# Minibinder interface review: an actinomycete MBL fold metallo-hydrolase

The binder covered a surface made mostly of β-strands on an MBL fold metallo-hydrolase from Actinomycetes, stretching from the N-terminal strand to the C-terminal one, with a helix on one flank. The target sequence may represent a single domain. All structures and binding effects here were computed, and none was measured.

Target: MPAVGYRIEADGLTIAYTGDTAWTDELVELARNADIFICEATWCSNEEGTPPDMHLTGYEAGKAATLAGVKKLVLTHIPPYADGEEALGAAKSTFTGDVELAYLGMELGG

Starting binder, 68 residues: MELIIRVGNWRLTILLPDDATDEEVRRIYERAYPALVEIYLRAKRLGRPITVRLEPEPDGSLRIIISA

Predicted complex (target, then binder):
Amino acid sequence: MPAVGYRIEADGLTIAYTGDTAWTDELVELARNADIFICEATWCSNEEGTPPDMHLTGYEAGKAATLAGVKKLVLTHIPPYADGEEALGAAKSTFTGDVELAYLGMELGG
Amino acid sequence: MELIIRVGNWRLTILLPDDATDEEVRRIYERAYPALVEIYLRAKRLGRPITVRLEPEPDGSLRIIISA
Repeated sequence: MPAVGYRIEADGLTIAYTGDTAWTDELVELARNADIFICEATWCSNEEGTPPDMHLTGYEAGKAATLAGVKKLVLTHIPPYADGEEALGAAKSTFTGDVELAYLGMELGG
Repeated sequence: MELIIRVGNWRLTILLPDDATDEEVRRIYERAYPALVEIYLRAKRLGRPITVRLEPEPDGSLRIIISA
């Protein structure tokens, strides 16, 4: 059974990460005050017709980041057929902080 | 439910589904604890902070690598 998410607090650095998940109130607490919040945005900017209990939209990732008060949001789990810029735009509509799409070999932290 | 692992002053919180079984919790702990110890000891020995490396899969899934 896969974990819903992870939070590591190490030497003043807090990084939170979600696995495949639908919205849950525990998501915000997992990410509370994280320096870096890595969150899936599989549904990108889709608002209807998607299975809501399987994955998050970019709007939801941004909302979680805002409610948690994170410094940086990194979007993951974008399907290869989808446009990551749609997910980024959706997240930016709900979160005003630093937002970036994940990429191969991306390094984060201290 | 939360599984909390501490090594030194580091804290790893693993968020699990509410229906996780005792055996599933134990398996996750048994894999996570030694890995965290190894990373912690390496970070302490080298005087380096942790880093997280992200590897997105072609299907949009995430693979996360923690190191020091």

At the start, the binder's strand 2 paired with the target's backbone from Val4 to Glu9, and its strand 3 paired with Gly105 to Leu108. Each mutant was built on the running best and replaced it only if predicted to be better.

## Strands 3 and 4

The first mutant was T51V/S61G. Binder Thr51 had grazed target Leu108 and Gly110, and binder Ser61 had brushed target His77. The pair was predicted to leave the complex about as stable as before. Val51 settled against target Glu107 and Gly61 made no lasting contact, so neither hydroxyl appeared essential in this design.

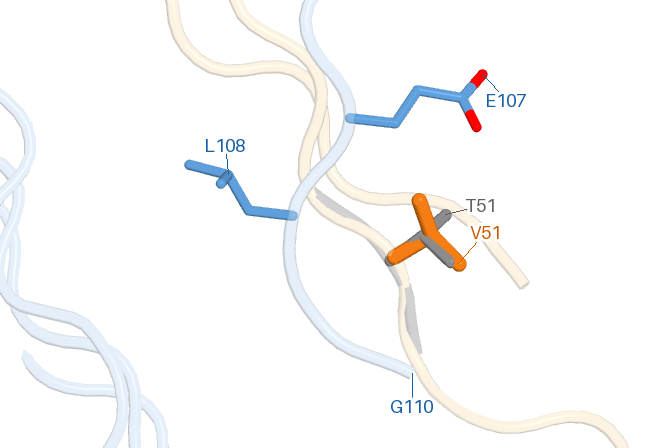
T51V near target Glu107, Leu108 and Gly110, with the old side chain gray, the new one orange and target residues blue. The close-ups each come from a single predicted structure, whose polar contacts are dashed; a bond that most other predictions lack is treated as absent in the text.

In D59E/I64M, binder Asp59 had no regular partner on the target, while Ile64 lay against target Tyr17. The computed effect on binding was neutral. Glu59 stayed clear, and the more flexible Met64 reached target Tyr6 as well as Tyr17. Binder Leu12 also met target Ile8, and binder Leu62 formed a backbone hydrogen bond to Tyr17, all without evident benefit.

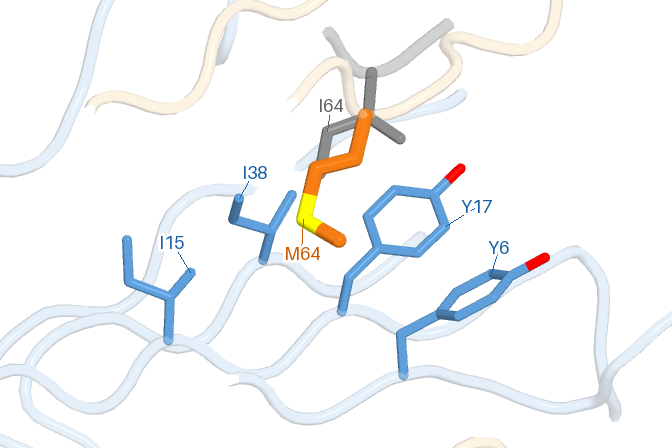
I64M among target Tyr6, Ile15, Tyr17 and Ile38.

V52M/E55L altered strand 3, where Val52 touched target Ile15 and bonded to the backbone of Leu108, and Glu55 skimmed target Leu104. The prediction judged it inconsequential. Met52 kept those interactions and added side-chain contact with Leu108, while Leu55 rested on Leu104. Valine probably already covered enough of this hydrophobic patch.

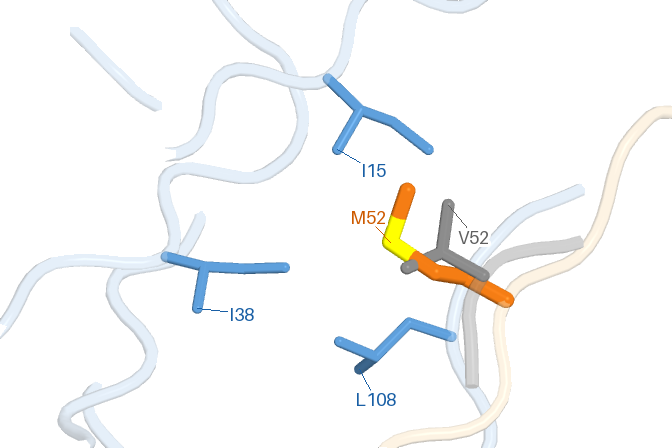
V52M beside target Ile15, Ile38 and Leu108.

E24L/I28M/R53M replaced binder Glu24 and Ile28, which touched target Met1 (Ile28 only lightly), and Arg53, which lay along target Gly105 and Glu107. Predicted affinity stayed at baseline. Leu24 met target Pro2, Met28 met Tyr6, and binder Arg11 gained a salt bridge to target Glu9. Met53 covered the same residues as arginine, suggesting that length could serve there without charge.

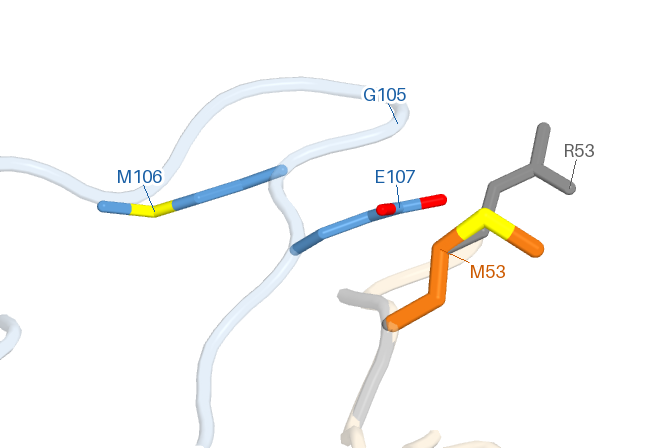
R53M alongside target Gly105, Met106 and Glu107.

## Strand 2 and the neighbouring sheet

Next came L15Y/I64P. Binder Leu15 had bonded to the backbone of target Val4 and Gly5 and touched Val4, Glu26 and Leu30, while Ile64 sat against target Tyr17. This mutant was predicted to associate more readily with the target, and it became the running best.

Tyr15 kept the bond to Gly5 and lay over Gly5 and Leu30. Pro64 contacted target Ile38 as well as Tyr17, and binder Leu12 reached target Ile8. An aromatic ring can cover the space left by a glycine, and compact proline may have fitted the hydrophobic face more closely, but the two contributions were not separated.

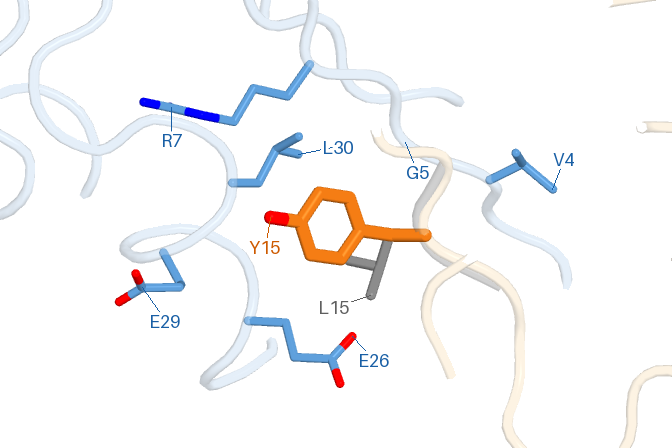
L15Y with target Val4, Gly5, Arg7, Glu26, Glu29 and Leu30.

I14V/T51R changed binder Ile14, which leaned on target Tyr6, and Thr51, at the fringe of target Leu108 to Gly110. The modelled stability of the complex was essentially unchanged. Val14 still reached Tyr6, so a smaller branched side chain seemed sufficient, and Arg51 only grazed Leu108 and Gly109.

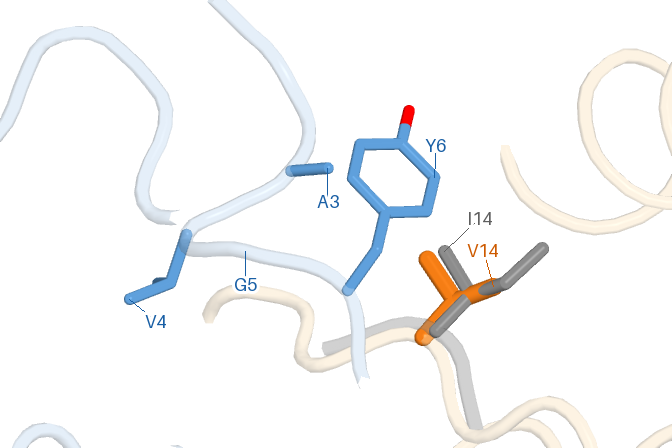
I14V beside target Ala3, Val4, Gly5 and Tyr6.

L16T/V52I/R53S involved both paired strands. Binder Leu16 had brushed target Val4, and Val52 had engaged Ile15 and Leu108. Arg53 lay along target Gly105 and Glu107, now with a hydrogen bond to the former's backbone and a salt bridge to the latter.

The predicted effect was unfavorable. Thr16 lost touch with the target, Ile52 kept valine's contacts and added some with Leu108, and Ser53 merely skimmed target Met106. Since methionine had been tolerated at 53, lost reach was a likelier cause than lost charge alone, though the other substitutions may have contributed.

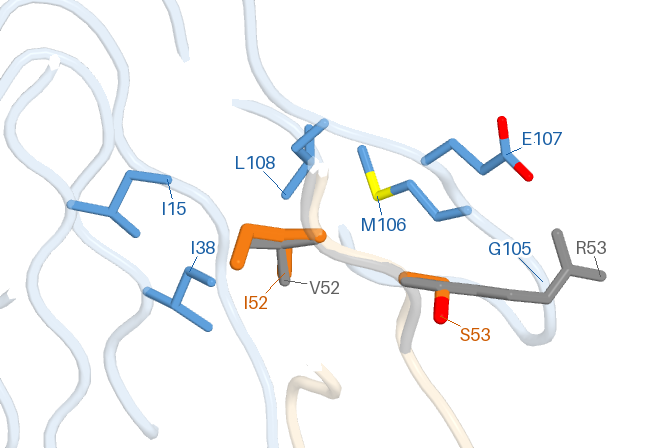
V52I and R53S near target Ile15, Ile38 and Gly105 to Leu108.

Y15L/L41E restored leucine where binder Tyr15 had covered target Gly5 and Leu30, and replaced Leu41, a helix residue without sustained target contact. The computed verdict was no real change. Leu15 recovered its original contacts and Glu41 stayed clear. Target Tyr6 exchanged binder Ile14 for Pro64 and Ile66, and binder Ile50 left target Ile15. Tyrosine thus seemed dispensable at 15, hinting that Pro64 mattered in the earlier gain, but the running best kept both.

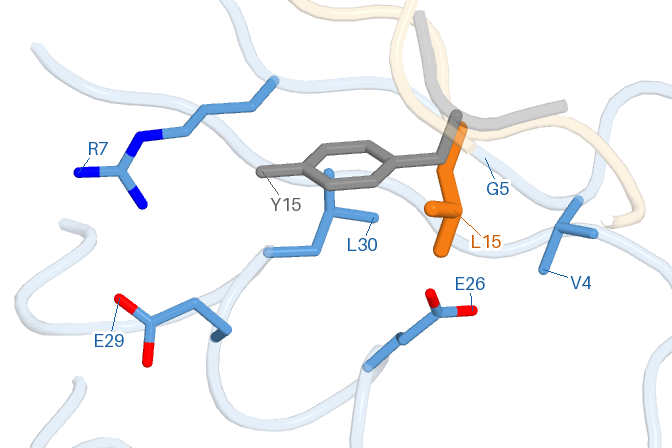
Y15L with target Val4, Gly5, Arg7, Glu26, Glu29 and Leu30.

L16V/T51R changed two marginal binder residues, Leu16 beside target Val4 and Thr51 beside Leu108 to Gly110. Against the running best, expected affinity held level. Both replacements remained peripheral. Binder Leu12 and Ile14 lost target Ile8 and Tyr6 respectively, perhaps offset by Ile66 reaching Tyr6 and Leu62 forming a backbone hydrogen bond to target Thr76.

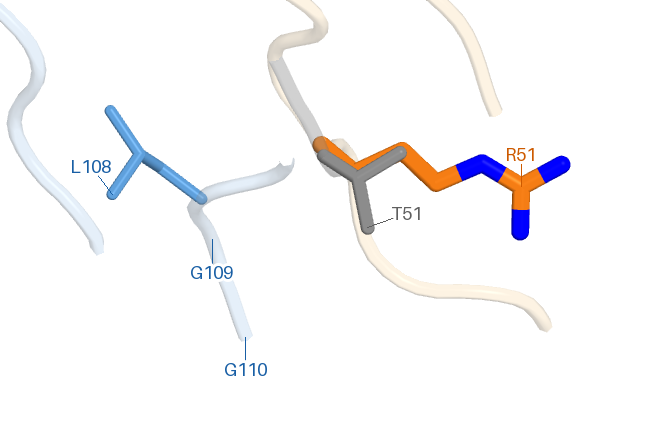
T51R near target Leu108, Gly109 and Gly110.

## Strand 3 and the loops

P17S/L54S/P56A replaced binder Pro17, against target Val4, and Pro56, against Leu104. It also replaced Leu54, which touched target Ala102 and Met106 and paired with the backbone of Gly105 and Met106. The mutant was predicted to bind more readily and became the running best.

Ser17 formed a backbone hydrogen bond with target Pro2, while Ser54 kept only the backbone pairing and Ala56 just grazed Leu104. Binder Glu24 came against Pro2, and binder Thr51 now lay against and hydrogen-bonded to target Glu107. Unlike proline, serine has a backbone NH, which may have extended the pairing toward the target's N-terminus, although no substitution was tested alone.

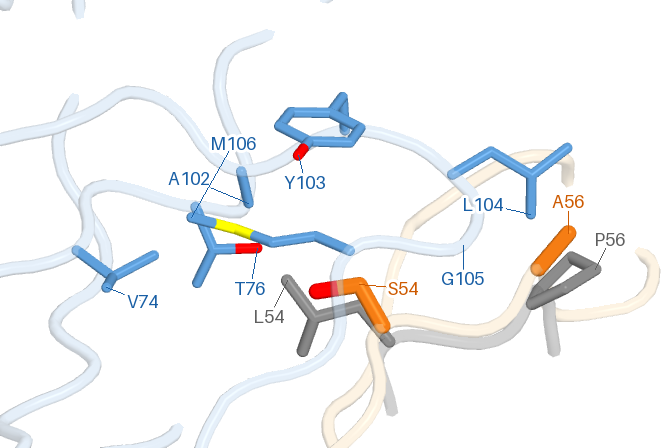
L54S and P56A near target Val74, Thr76 and Ala102 to Met106.

In L12M/I50P/T51R, binder Leu12 had touched target Tyr6 and Ile8, and Thr51 had bonded to Glu107. Ile50 had nestled among target Ile8, Ala10, Leu13 and Ile15 while pairing with Gly110. The complex was predicted to be destabilized. Arg51 formed a salt bridge to Glu107, but Met12 lost Tyr6, Pro50 lost Ile8 and Ile15, and binder Tyr15 no longer covered Gly5. Thinner hydrophobic coverage probably outweighed the new charge pair.

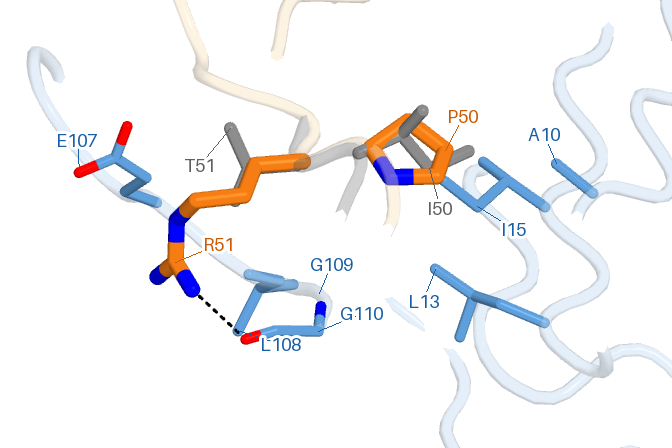
I50P and T51R with target Ala10, Leu13, Ile15 and Glu107 to Gly110.

I50M/S54L changed binder Ile50 in that same hydrophobic cluster and Ser54, which held target Gly105 and Met106 through its backbone. The modelled effect was neutral. Met50 preserved isoleucine's contacts, and Leu54 regained target Ala102 and Met106, while binder Trp10, Thr51 and Val52 lost side-chain contact with target Asp11, Glu107 and Ile38 respectively. This suggested that 50 needed hydrophobic reach, and that serine at 54 had not driven the earlier gain.

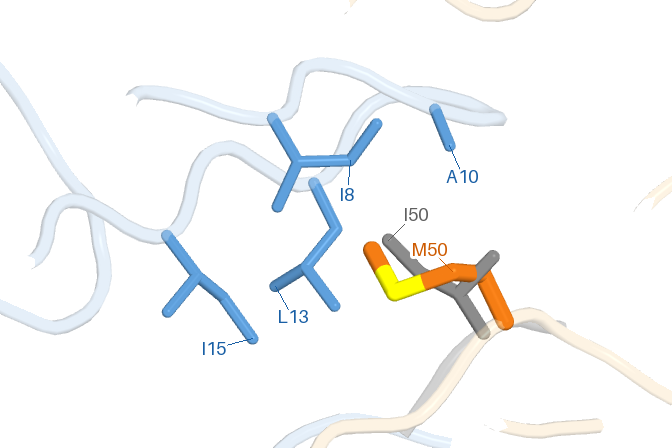
I50M among target Ile8, Ala10, Leu13 and Ile15.

## The rim of the interface

Y15H/L62I replaced binder Tyr15, over target Gly5 and Leu30, and Leu62, which now lay across target Ala102, Tyr103 and Leu104. It was predicted to be detrimental. His15 kept tyrosine's contacts. Ile62 gained a backbone hydrogen bond to target Thr76 but lost Ala102, and binder Ile66 left target Ile15. Either histidine's greater polarity beside Leu30 or isoleucine's different branching could have been responsible.

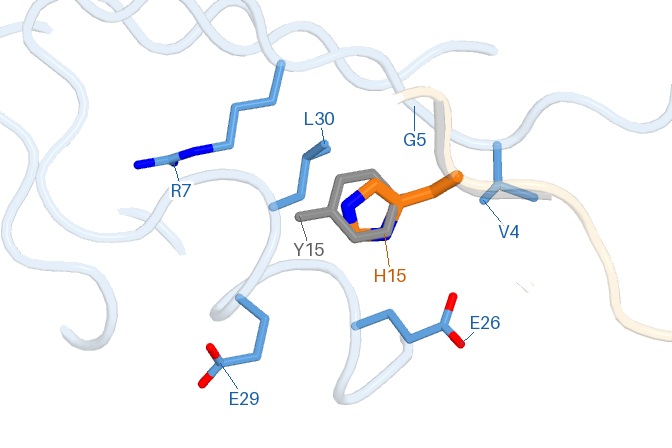
Y15H with target Val4, Gly5, Arg7, Glu26, Glu29 and Leu30.

M1I/E24R changed binder Met1, which brushed target Glu26, and binder Glu24, which rested against target Pro2. Predicted affinity fell far below that of the running best. Ile1 made no persistent contact, and Arg24 only skimmed Pro2 and Ala3. Pro2 also lost its backbone bond with binder Ser17 and its contact with binder Ile28. Leucine had been tolerated at 24 earlier, so arginine's length or positive charge may have displaced the target's N-terminus, though M1I could not be excluded.

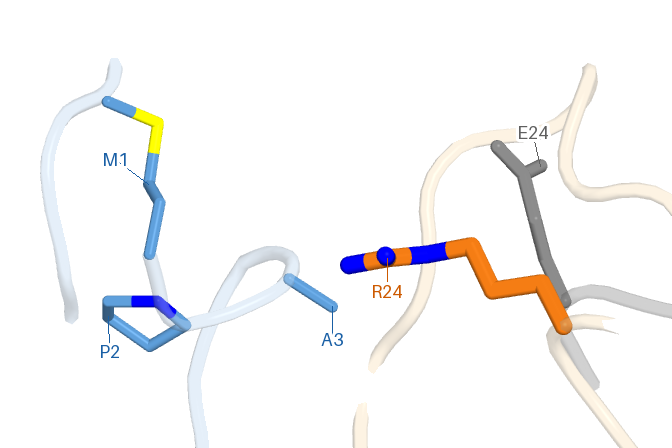
E24R beside target Met1, Pro2 and Ala3.

In A20E/P49V/T51V, binder Ala20 had touched target Pro2, Pro49 had touched Gly110, and Thr51 had hydrogen-bonded to Glu107. The mutant was expected to associate less readily than the running best. Each new side chain kept its neighbour, but Val51 could not form the hydrogen bond. Binder Ser17 and Ile28 again lost Pro2, and Trp10 lost side-chain contact with target Asp11. Valine at 51 had been tolerated before that bond appeared, so its loss, or crowding of Pro2 by Glu20, was a plausible cause.

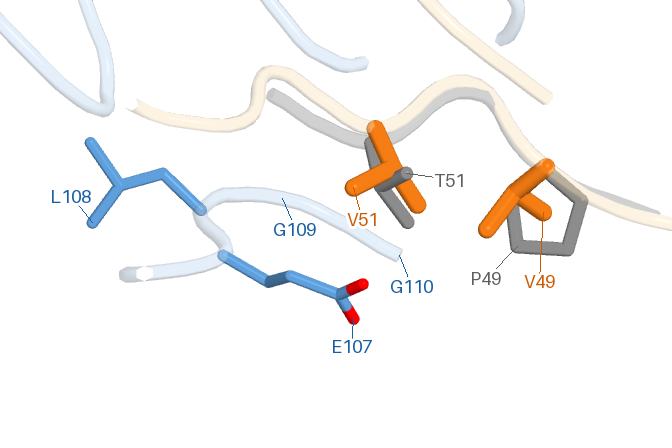
T51V and P49V near target Glu107, Leu108, Gly109 and Gly110.

E55P/L62E replaced binder Glu55, at the edge of target Leu104, and Leu62, across target Ala102 to Leu104. The prediction was a less stable complex. In a shifted pose, Pro55 met target Ile38 and Thr76, and Glu62 only brushed His77. Binder Ser54 gained side-chain contact with target Met106 but lost its backbone bond to Gly105, and Thr51 let go of Glu107. Proline likely disturbed the strand pairing, and a carboxylate was a poor match for leucine's hydrophobic patch.

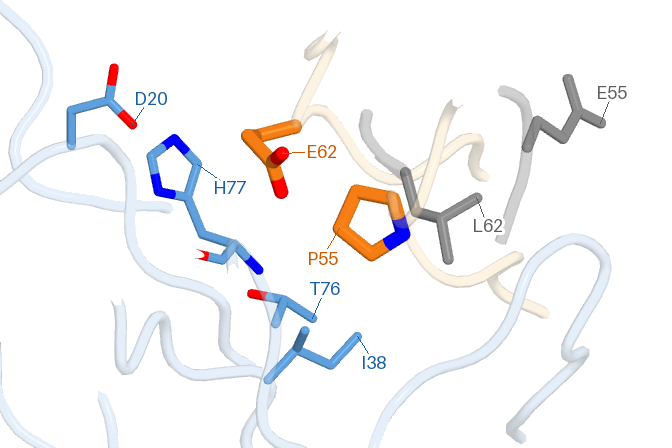
L62E and E55P, with the old binder laid onto the new pose, near target Asp20, Ile38, Thr76 and His77.

## The final complex

The best design carried L15Y/P17S/L54S/P56A/I64P. It was predicted to bind better than the starting design, with a confidently modelled interface.

Final binder: MELIIRVGNWRLTIYLSDDATDEEVRRIYERAYPALVEIYLRAKRLGRPITVRSEAEPDGSLRPIISA

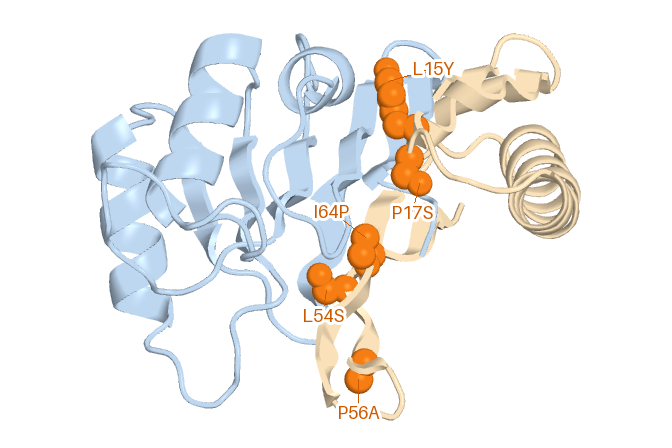
The whole final complex, with the target pale blue, the binder pale orange and side chains that differ from the start as orange spheres.

## What the target wants from a binder

The predictions favored backbone pairing along both target edges: binder 11 to 17 with target Glu9 to Pro2, and binder 50 to 54 with target Gly110 to Gly105. Between them, they favored hydrophobic side chains: leucine at 12, isoleucine or valine at 14, isoleucine or methionine at 50, valine or methionine at 52, and proline at 64. At the rim, tyrosine or leucine suited 15 and leucine suited 62. Target Glu107 was best served by a long side chain at 53 and, in the final pose, threonine at 51. Position 54 accepted serine or leucine.

Around target Pro2, the favored arrangement was Ser17 with Ala20, Glu24 and Ile28. Arginine at 24 accompanied the largest predicted loss. Other choices to avoid were glutamate at 20 or 62, proline at 50 or 55, serine at 53, and histidine at 15 together with isoleucine at 62. All were tested in combination, so these preferences remain inferences.